User: The site on this target poses a mixed chemical problem. Its helices offer nonpolar side chains, such as Phe81, Leu123, Ile126, Val133, Ile136 and Leu140, among polar and charged ones, such as Asn137 and Lys138. Beside them lies a polar loop, from Trp154 to Val160. A binder has to bury greasy groups without wasting polar ones. The target is a lipoprotein, possibly only one domain of it, and the binder is a nanobody. Here are the sequences, numbered straight along each chain.

Target lipoprotein: MSTSRRATGAAALLVMVTGVAGCGSSQLFHDSTTAASYQGGRVSVDQVDQAVQGIKTAFGANAATFDAKTAITYLLFADEFQRVAGENGGAVSAAQARGEFAQRKVSNPSTAAVTALRSNIALGNIGRNPQGVAEINKLLQQQSVQVNPRFGTWSKSNGVIATNEPWILSAKKS

Starting nanobody: QVQLVETGGGLVQPGGSLRLSCTASGFIKRTIFKTWYRQAPGKQRELVAVINVLNNETNYTDSVRGRFTISRDNTKNMVYLQMNSLKPEDTAVYYCNVGDPDSWGQGTQVTVSS

The predicted pose of the binder on its target:
Amino acid sequence: MSTSRRATGAAALLVMVTGVAGCGSSQLFHDSTTAASYQGGRVSVDQVDQAVQGIKTAFGANAATFDAKTAITYLLFADEFQRVAGENGGAVSAAQARGEFAQRKVSNPSTAAVTALRSNIALGNIGRNPQGVAEINKLLQQQSVQVNPRFGTWSKSNGVIATNEPWILSAKKS
Amino acid sequence: QVQLVETGGGLVQPGGSLRLSCTASGFIKRTIFKTWYRQAPGKQRELVAVINVLNNETNYTDSVRGRFTISRDNTKNMVYLQMNSLKPEDTAVYYCNVGDPDSWGQGTQVTVSS
């Protein structure tokens, strides 16, 4: 017996299984606190904010291009990035990432910022290996990701979050 | 369906510079990693440079680090390879790849001869 008096309704947005074909948004995206999700996981808006803030605080100008779309990708696929990096000895521990923050005088980084930095370093290690490069590109092109419209739209053919264009906001789910 | 066209190769003396461009026609895939490869006669194609389009971070094979620079123009879907301080060992056909391991152009010949 479900208590339908929960905030299941109204505002919005996401329940895991309830989708509505959204007019210009994903029909499966009903929760304004979720930044993105796919069958392998999900990321909250708070996690994205913590990752962006933590990375920019520690790295300053060297993080100028680190935005919410990048943070979503780094957080959402963190486990896959570590797995692929690890196939060539390049997996990155939380301790390694916390060490990088400590060297920049950030002693208590959020878990989200640590995870984002782990993904960044892992992708750097993957980028030294052509097999890993191809594997990551293919892996992401196989995913169907539901992205909160404020951040953009998942481009399955490219395996990235693309900036919304006016015509994309009116497009049906594919 | 995507055609890749590499340009900018040529004959240059040691110490010279060249800038390679990768132009794609048709539907262009915009994957996380974009790359330059090279293949010298009788050798396997090797990875030269990689750019992560999410954060613009780059990686290079050790023999070109500090001399070559990969870059991109996201609005034009172009990838570049700036090649400075060229050596005879850099002589090869250079290929770009925009994330599809089955799509290659004809490449562009770089010849560095003294």

Advisor: One caution first: the structures and the verdicts on binding are all computed, and no experiment stands behind them. The starting design is the best design so far until a variant beats it.

User: Take F27E in CDR1, L54N in CDR2 and G99H in CDR3, all together. What happens?

Advisor: The modelled interaction gets weaker, so the starting design stays. There, Leu54 lies against the target's Tyr74, while Phe27 only grazes Ser157 and Gly99 only grazes Asn137 and Gln141. The variant's predicted complex never settles, so its new contacts can't be read. Losing a nonpolar partner for Tyr74 may contribute, but three mutations came together and none can be singled out.

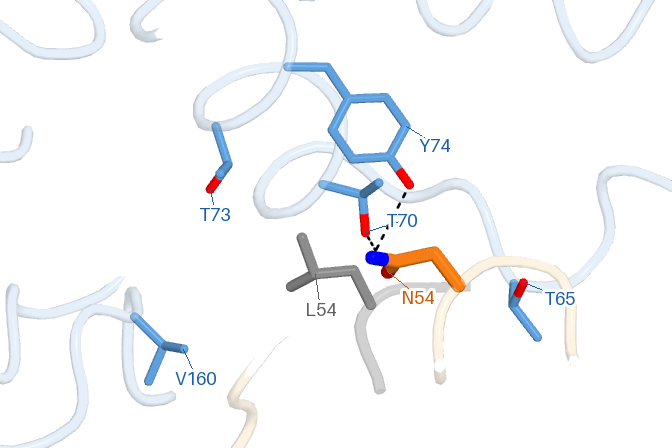
L54N near the target's Tyr74, Thr70 and Thr73, with the old side chain in gray, the new one in orange and the target's residues in blue. Here and below, any dashes link polar atoms that lie close in one sampled model; some don't hold up in repeat predictions, and the text doesn't count them.

User: And G99F alone, in CDR3 of the starting design?

Advisor: That variant is less likely to bind, by the model, and is not kept. Gly99 has no side chain and makes only slight contact with the target's Asn137 and Gln141. With phenylalanine there, no reliable arrangement is predicted. A likely reason is size: a large ring needs room where glycine needs none.

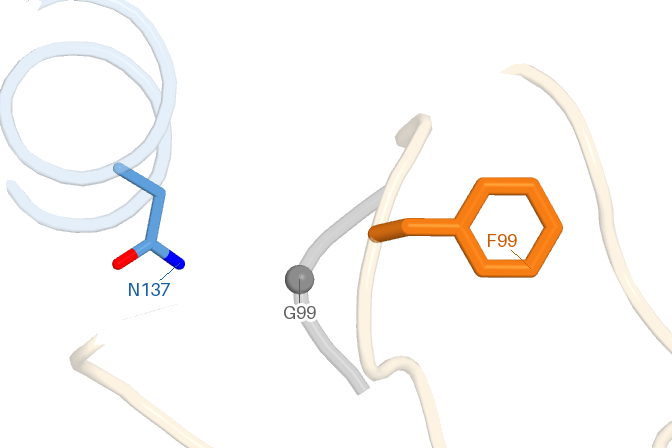
G99F laid onto the starting design's pose, beside the target's Asn137.

User: What about R30T in CDR1 with N55F and N59W in CDR2, again on the starting design?

Advisor: The prediction gets worse, and the starting design still leads. Its Asn55 hydrogen-bonds to the target's Tyr74 and Asn120. Its Asn59 side chain hydrogen-bonds to the backbone of Gly124 and also touches Gly127 and Arg128. Arg30 has only light contact with Asn158 and Val160. The variant has no dependable pose. Phenylalanine and tryptophan can't replace the amide groups of asparagine, which may matter here, though the trio can't be untangled.

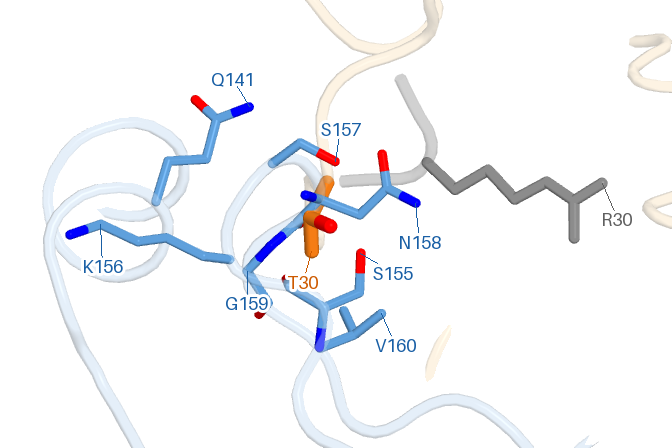
R30T laid onto the starting design's pose, near the target's Trp154 loop, including Lys156, Asn158 and Val160.

User: Back to position 27 in CDR1, with F27D as the only change to the starting design. Does an acid help or hurt?

Advisor: It is more likely to bind, by the model, and becomes the best design so far. Phe27 brushed the target's Ser157; Asp27 lightly touches Lys156 instead. Opposite charges could favor that, although the contact is slight. The whole pose also shifts, bringing the binder's Lys29 against Gln141 and its Ile32 against Ile136, so the gain isn't purely local.

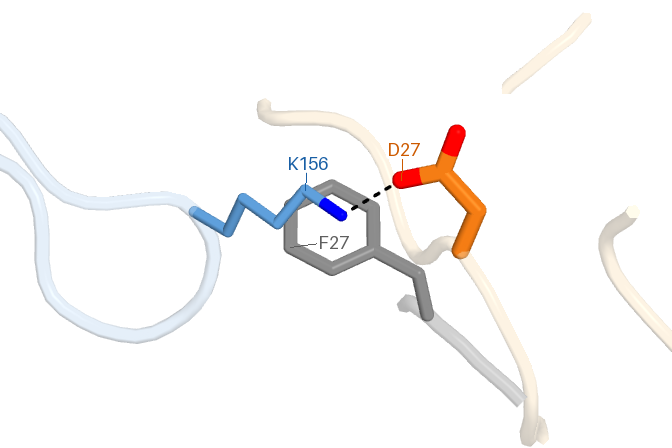
F27D beside the target's Lys156, with the old binder laid onto the new pose.

User: Starting from that Asp27 design, suppose D27F restores the phenylalanine while T31I in CDR1 and N56G in CDR2 come along.

Advisor: The modelled interaction gets weaker, and the Asp27 design remains the reference. Phe27 has no steady partner on the target. Ile31 keeps Thr31's contact with Asn137 and adds Asn158, yet the neighboring Ile32 loses Leu123. Position 56 has no steady contact before or after. Losing the acid near Lys156 may play a part, but the combination doesn't prove it.

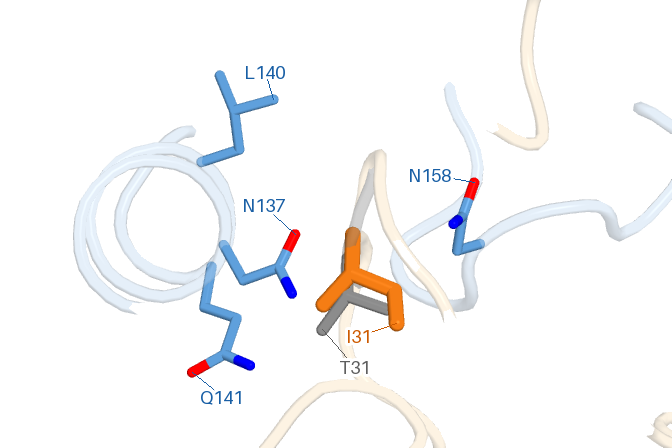
T31I near the target's Asn137, Leu140, Gln141 and Asn158.

User: Now a single mutation on the Asp27 design, T31Y in CDR1. Would an aromatic ring do better there?

Advisor: Binding becomes much less likely, by the model, so Thr31 is retained. Thr31 rests on the target's Asn137, whereas Tyr31 only skims Gln141 and Asn158. The pose moves too: Lys29 loses Gln141, Ile32 loses Ile136, and a backbone hydrogen bond from Gly99 to Gln141 disappears. The bulk of tyrosine may be what this arrangement can't absorb.

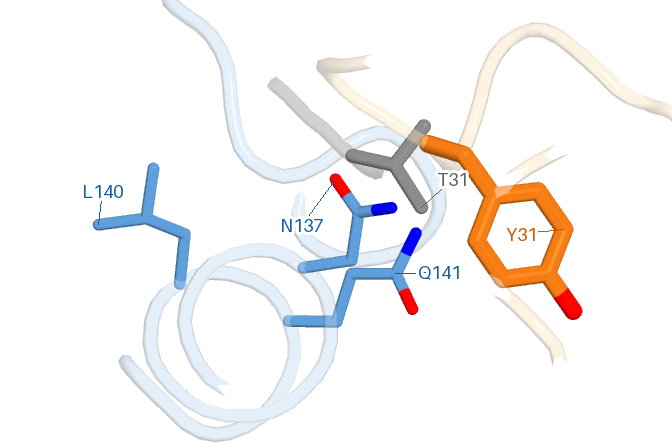
T31Y near the target's Asn137, Leu140 and Gln141.

User: Next door, R30P in CDR1, with Asp27 and Thr31 in place?

Advisor: The modelled interaction gets stronger, and this variant takes over as the best design so far. Arg30 lay against the target's Trp154; Pro30 meets Val160 instead. A compact, uncharged side chain plausibly suits that nonpolar neighbor better than a long, charged one.

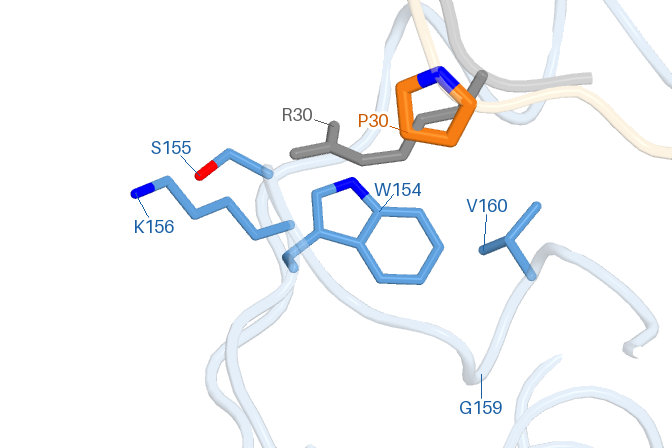
R30P near the target's Trp154, Lys156, Gly159 and Val160.

User: Try T31Y once more, this time beside Pro30. Does the background matter?

Advisor: It does: the same mutation now makes binding more likely, by the model, and is carried forward. Tyr31 keeps Thr31's contact with the target's Asn137 and adds Gly159. The ring can offer more surface to the loop, and with Pro30 alongside it seems to be accommodated. The contacts don't show exactly how proline makes the difference.

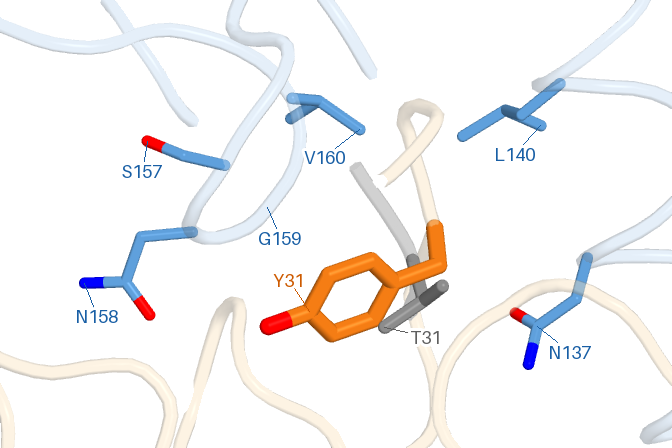
T31Y near the target's Asn137, Asn158, Gly159 and Val160.

User: With Asp27, Pro30 and Tyr31 as the background, consider I28H in CDR1.

Advisor: The prediction worsens, so Ile28 stays. Ile28 sits against the target's Lys156, and His28 touches both Lys156 and Ser157. An extra neighbor doesn't help here. Histidine may be a poor partner for a positively charged lysine, but the contact list alone doesn't explain the loss.

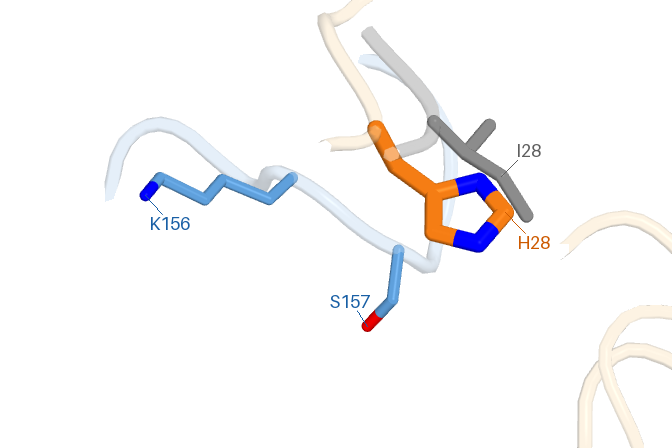
I28H near the target's Lys156 and Ser157.

User: And I28T on that same background, smaller and polar?

Advisor: By the model, this one is also less likely to bind, and Ile28 is kept. The Thr28 side chain hydrogen-bonds to the backbone of the target's Lys156, and Lys29 gains a backbone-to-backbone hydrogen bond with the same residue. Meanwhile Tyr31 loses Gly159. Swapping nonpolar surface for hydrogen bonds doesn't pay here, perhaps partly because of that lost contact.

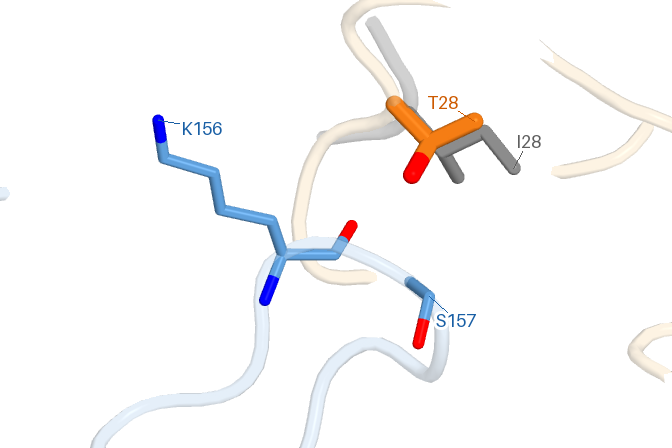
I28T near the target's Lys156 and Ser157.

User: Deeper in the interface, F33L in CDR1 swaps one nonpolar side chain for another. Is that tolerated?

Advisor: No, the modelled interaction gets much weaker, and Phe33 remains. Phe33 touches the target's Leu123, Ile126, Gly127, Val133 and Ile136, while its backbone hydrogen-bonds to Asn137. With leucine, no trustworthy pose emerges. Leucine is greasy too, so the likely shortfall is the size and flat aromatic surface of phenylalanine.

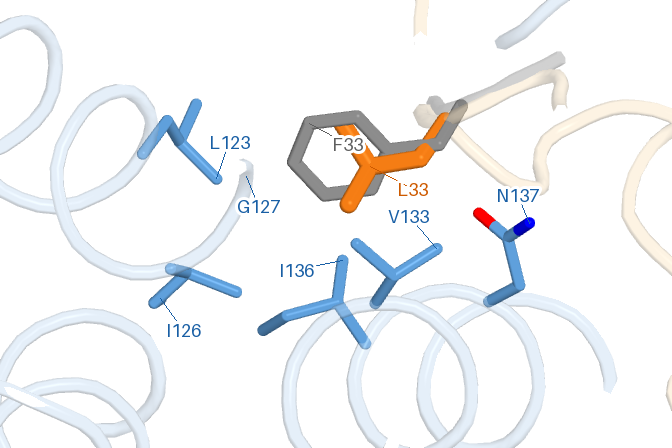
F33L laid onto the previous best pose, among the target's Leu123, Ile126, Val133, Ile136 and Asn137.

User: What does I32Y do, also in CDR1 and on the same best design?

Advisor: It makes binding far less likely, by the model, and isn't adopted. Ile32 touches the target's Phe81, Leu123, Ile136 and Leu140, with a backbone hydrogen bond to Asn137. Tyr32 ends up against Thr70 and Tyr74 in a different pose. A larger side chain with a polar hydroxyl probably doesn't fit that nonpolar cluster.

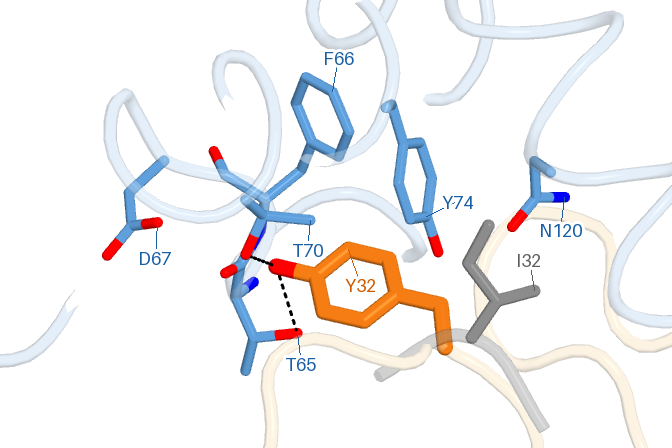
I32Y near the target's Thr70, Tyr74 and Asn120, with the old binder laid onto the new pose.

User: Three neighbors in CDR1 change at once: I28T, K29I and P30R.

Advisor: The modelled interaction is far weaker, and the best design so far is unchanged. In it, Ile28 lies on the target's Lys156, Lys29 on Gln141 and Pro30 on Trp154. The variant gives no clear pose. Undoing the favorable proline may hurt, as may placing a nonpolar isoleucine opposite polar Gln141, but their shares can't be separated.

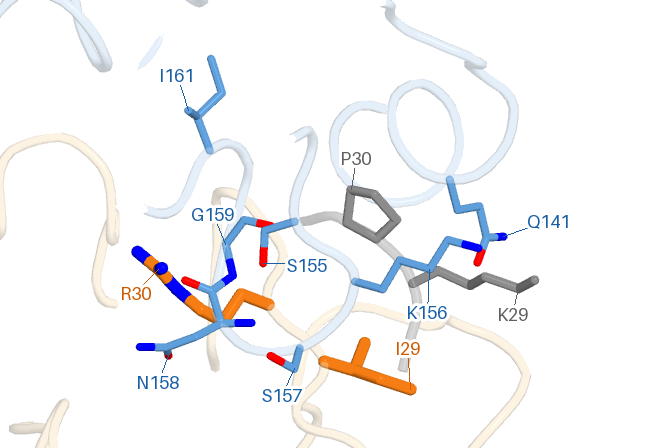
P30R and K29I laid onto the previous best pose, near the target's Gln141, Trp154 loop and Val160-adjacent Ile161.

User: Now Y31A and F33L in CDR1, together with V53Q in CDR2.

Advisor: Binding is much less likely, by the model, and nothing is carried forward. Ala31 keeps the target's Asn137 but loses Gly159. Leu33 keeps Val133 and its backbone hydrogen bond to Asn137, but not Leu123, Ile126, Gly127 or Ile136. Residue 53 makes only marginal contact either way, moving from Gly159 to Val160. The pose shifts, and Tyr37 and Leu47 gain contacts with Pro130 and Arg128, without rescuing the prediction. The smaller side chain at 33 is a plausible cause, since F33L alone also fared far worse.

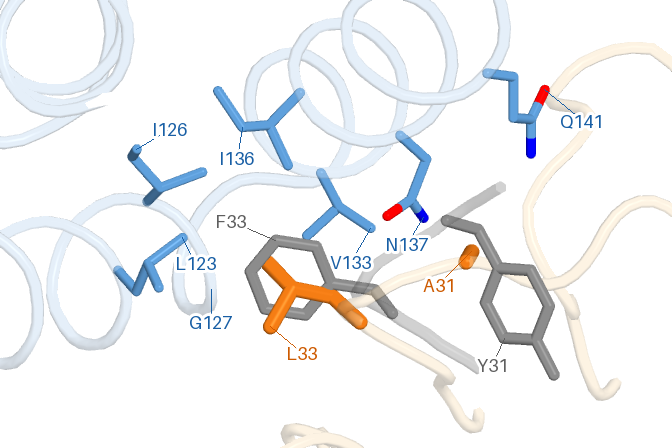
F33L and Y31A near the target's Leu123, Ile126, Val133, Ile136 and Asn137.

User: Another CDR1 trio on the best design so far: I28T, Y31H and K34M.

Advisor: This variant is more likely to bind, by the model, and becomes the new best. His31 keeps the target's Asn137 and Gly159 and adds a backbone-to-backbone hydrogen bond with Gly159. Thr28 makes only light contact with Lys156 and Ser157, and residue 34 has no steady contact before or after. I28T fared worse alone, so its company matters, but which partner deserves the credit is unresolved.

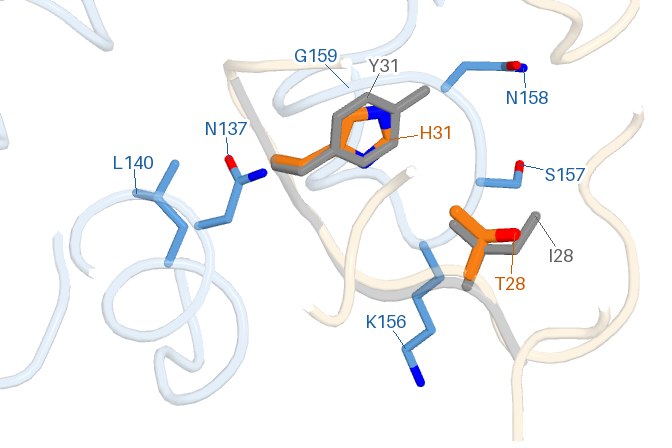
Y31H and I28T near the target's Asn137, Lys156, Ser157 and Gly159.

User: On that design, F33D puts an acid at position 33 in CDR1. What follows?

Advisor: The prediction collapses to a much weaker interaction, so Phe33 stays. Phe33 had the same nonpolar neighbors as before. Asp33 instead meets the target's Asn62 and Thr65, with side-chain hydrogen bonds to Thr65 and to the backbone of Ala64 and Thr65, in a different pose away from the original site. A charged group is poorly suited to a nonpolar patch, which probably explains the move.

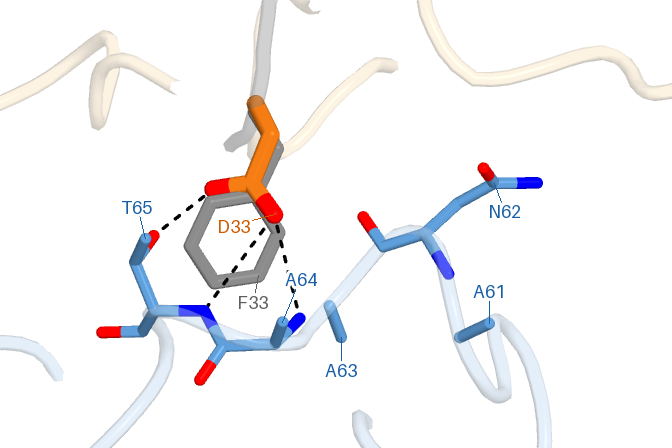
F33D near the target's Asn62, Ala64 and Thr65, with the old binder laid onto the new pose.

User: So which design ends up best overall?

Advisor: The one carrying F27D, I28T, R30P, T31H and K34M relative to the start. By the model, it is far more likely to bind than the starting design, though whether it really binds is unknown.

Final nanobody: QVQLVETGGGLVQPGGSLRLSCTASGDTKPHIFMTWYRQAPGKQRELVAVINVLNNETNYTDSVRGRFTISRDNTKNMVYLQMNSLKPEDTAVYYCNVGDPDSWGQGTQVTVSS

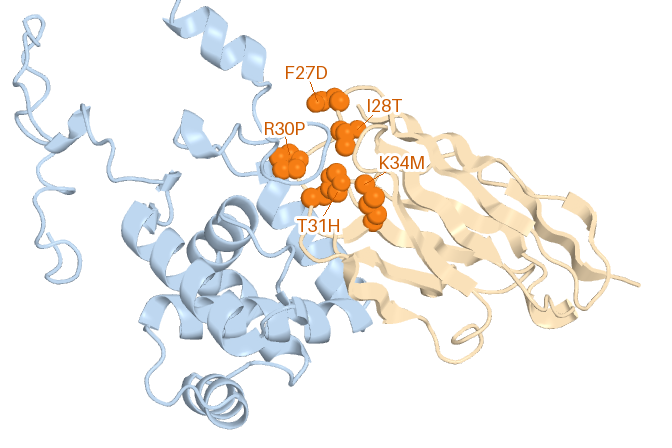
The whole final complex, with the target in pale blue, the binder in pale orange and the side chains that differ from the start as orange spheres.

User: What does this target want from a binder, then?

Advisor: The predictions favor a nonpolar core in CDR1. Position 33 wants phenylalanine against Leu123, Ile126, Val133 and Ile136; leucine and aspartate both fare far worse. Position 32 wants isoleucine for Phe81, Leu123, Ile136 and Leu140, and tyrosine is to be avoided.

Around that core, the loop rewards a careful fit. Aspartate at 27, near Lys156, is favored over phenylalanine; glutamate was tried only in a losing group. Proline suits position 30. Position 31 depends on its surroundings: tyrosine fails beside Arg30 but helps beside Pro30, and histidine appears in the best design. At 28, threonine loses alone yet belongs to the winning trio, so no firm rule follows.

In CDR2, Leu54 beside Thr73 and Tyr74, Asn55 hydrogen-bonded to Tyr74 and Asn120, and Asn59 against Gly127 and Arg128 look worth keeping, though their replacements were tested only in groups. In CDR3, avoid bulk at Gly99: phenylalanine there does worse. Nearby, Asp102 forms a predicted salt bridge with Lys138, an acid matched to a base. In short, the predictions favor greasy, well-sized side chains at the center, and small or charge-matched ones at the edge.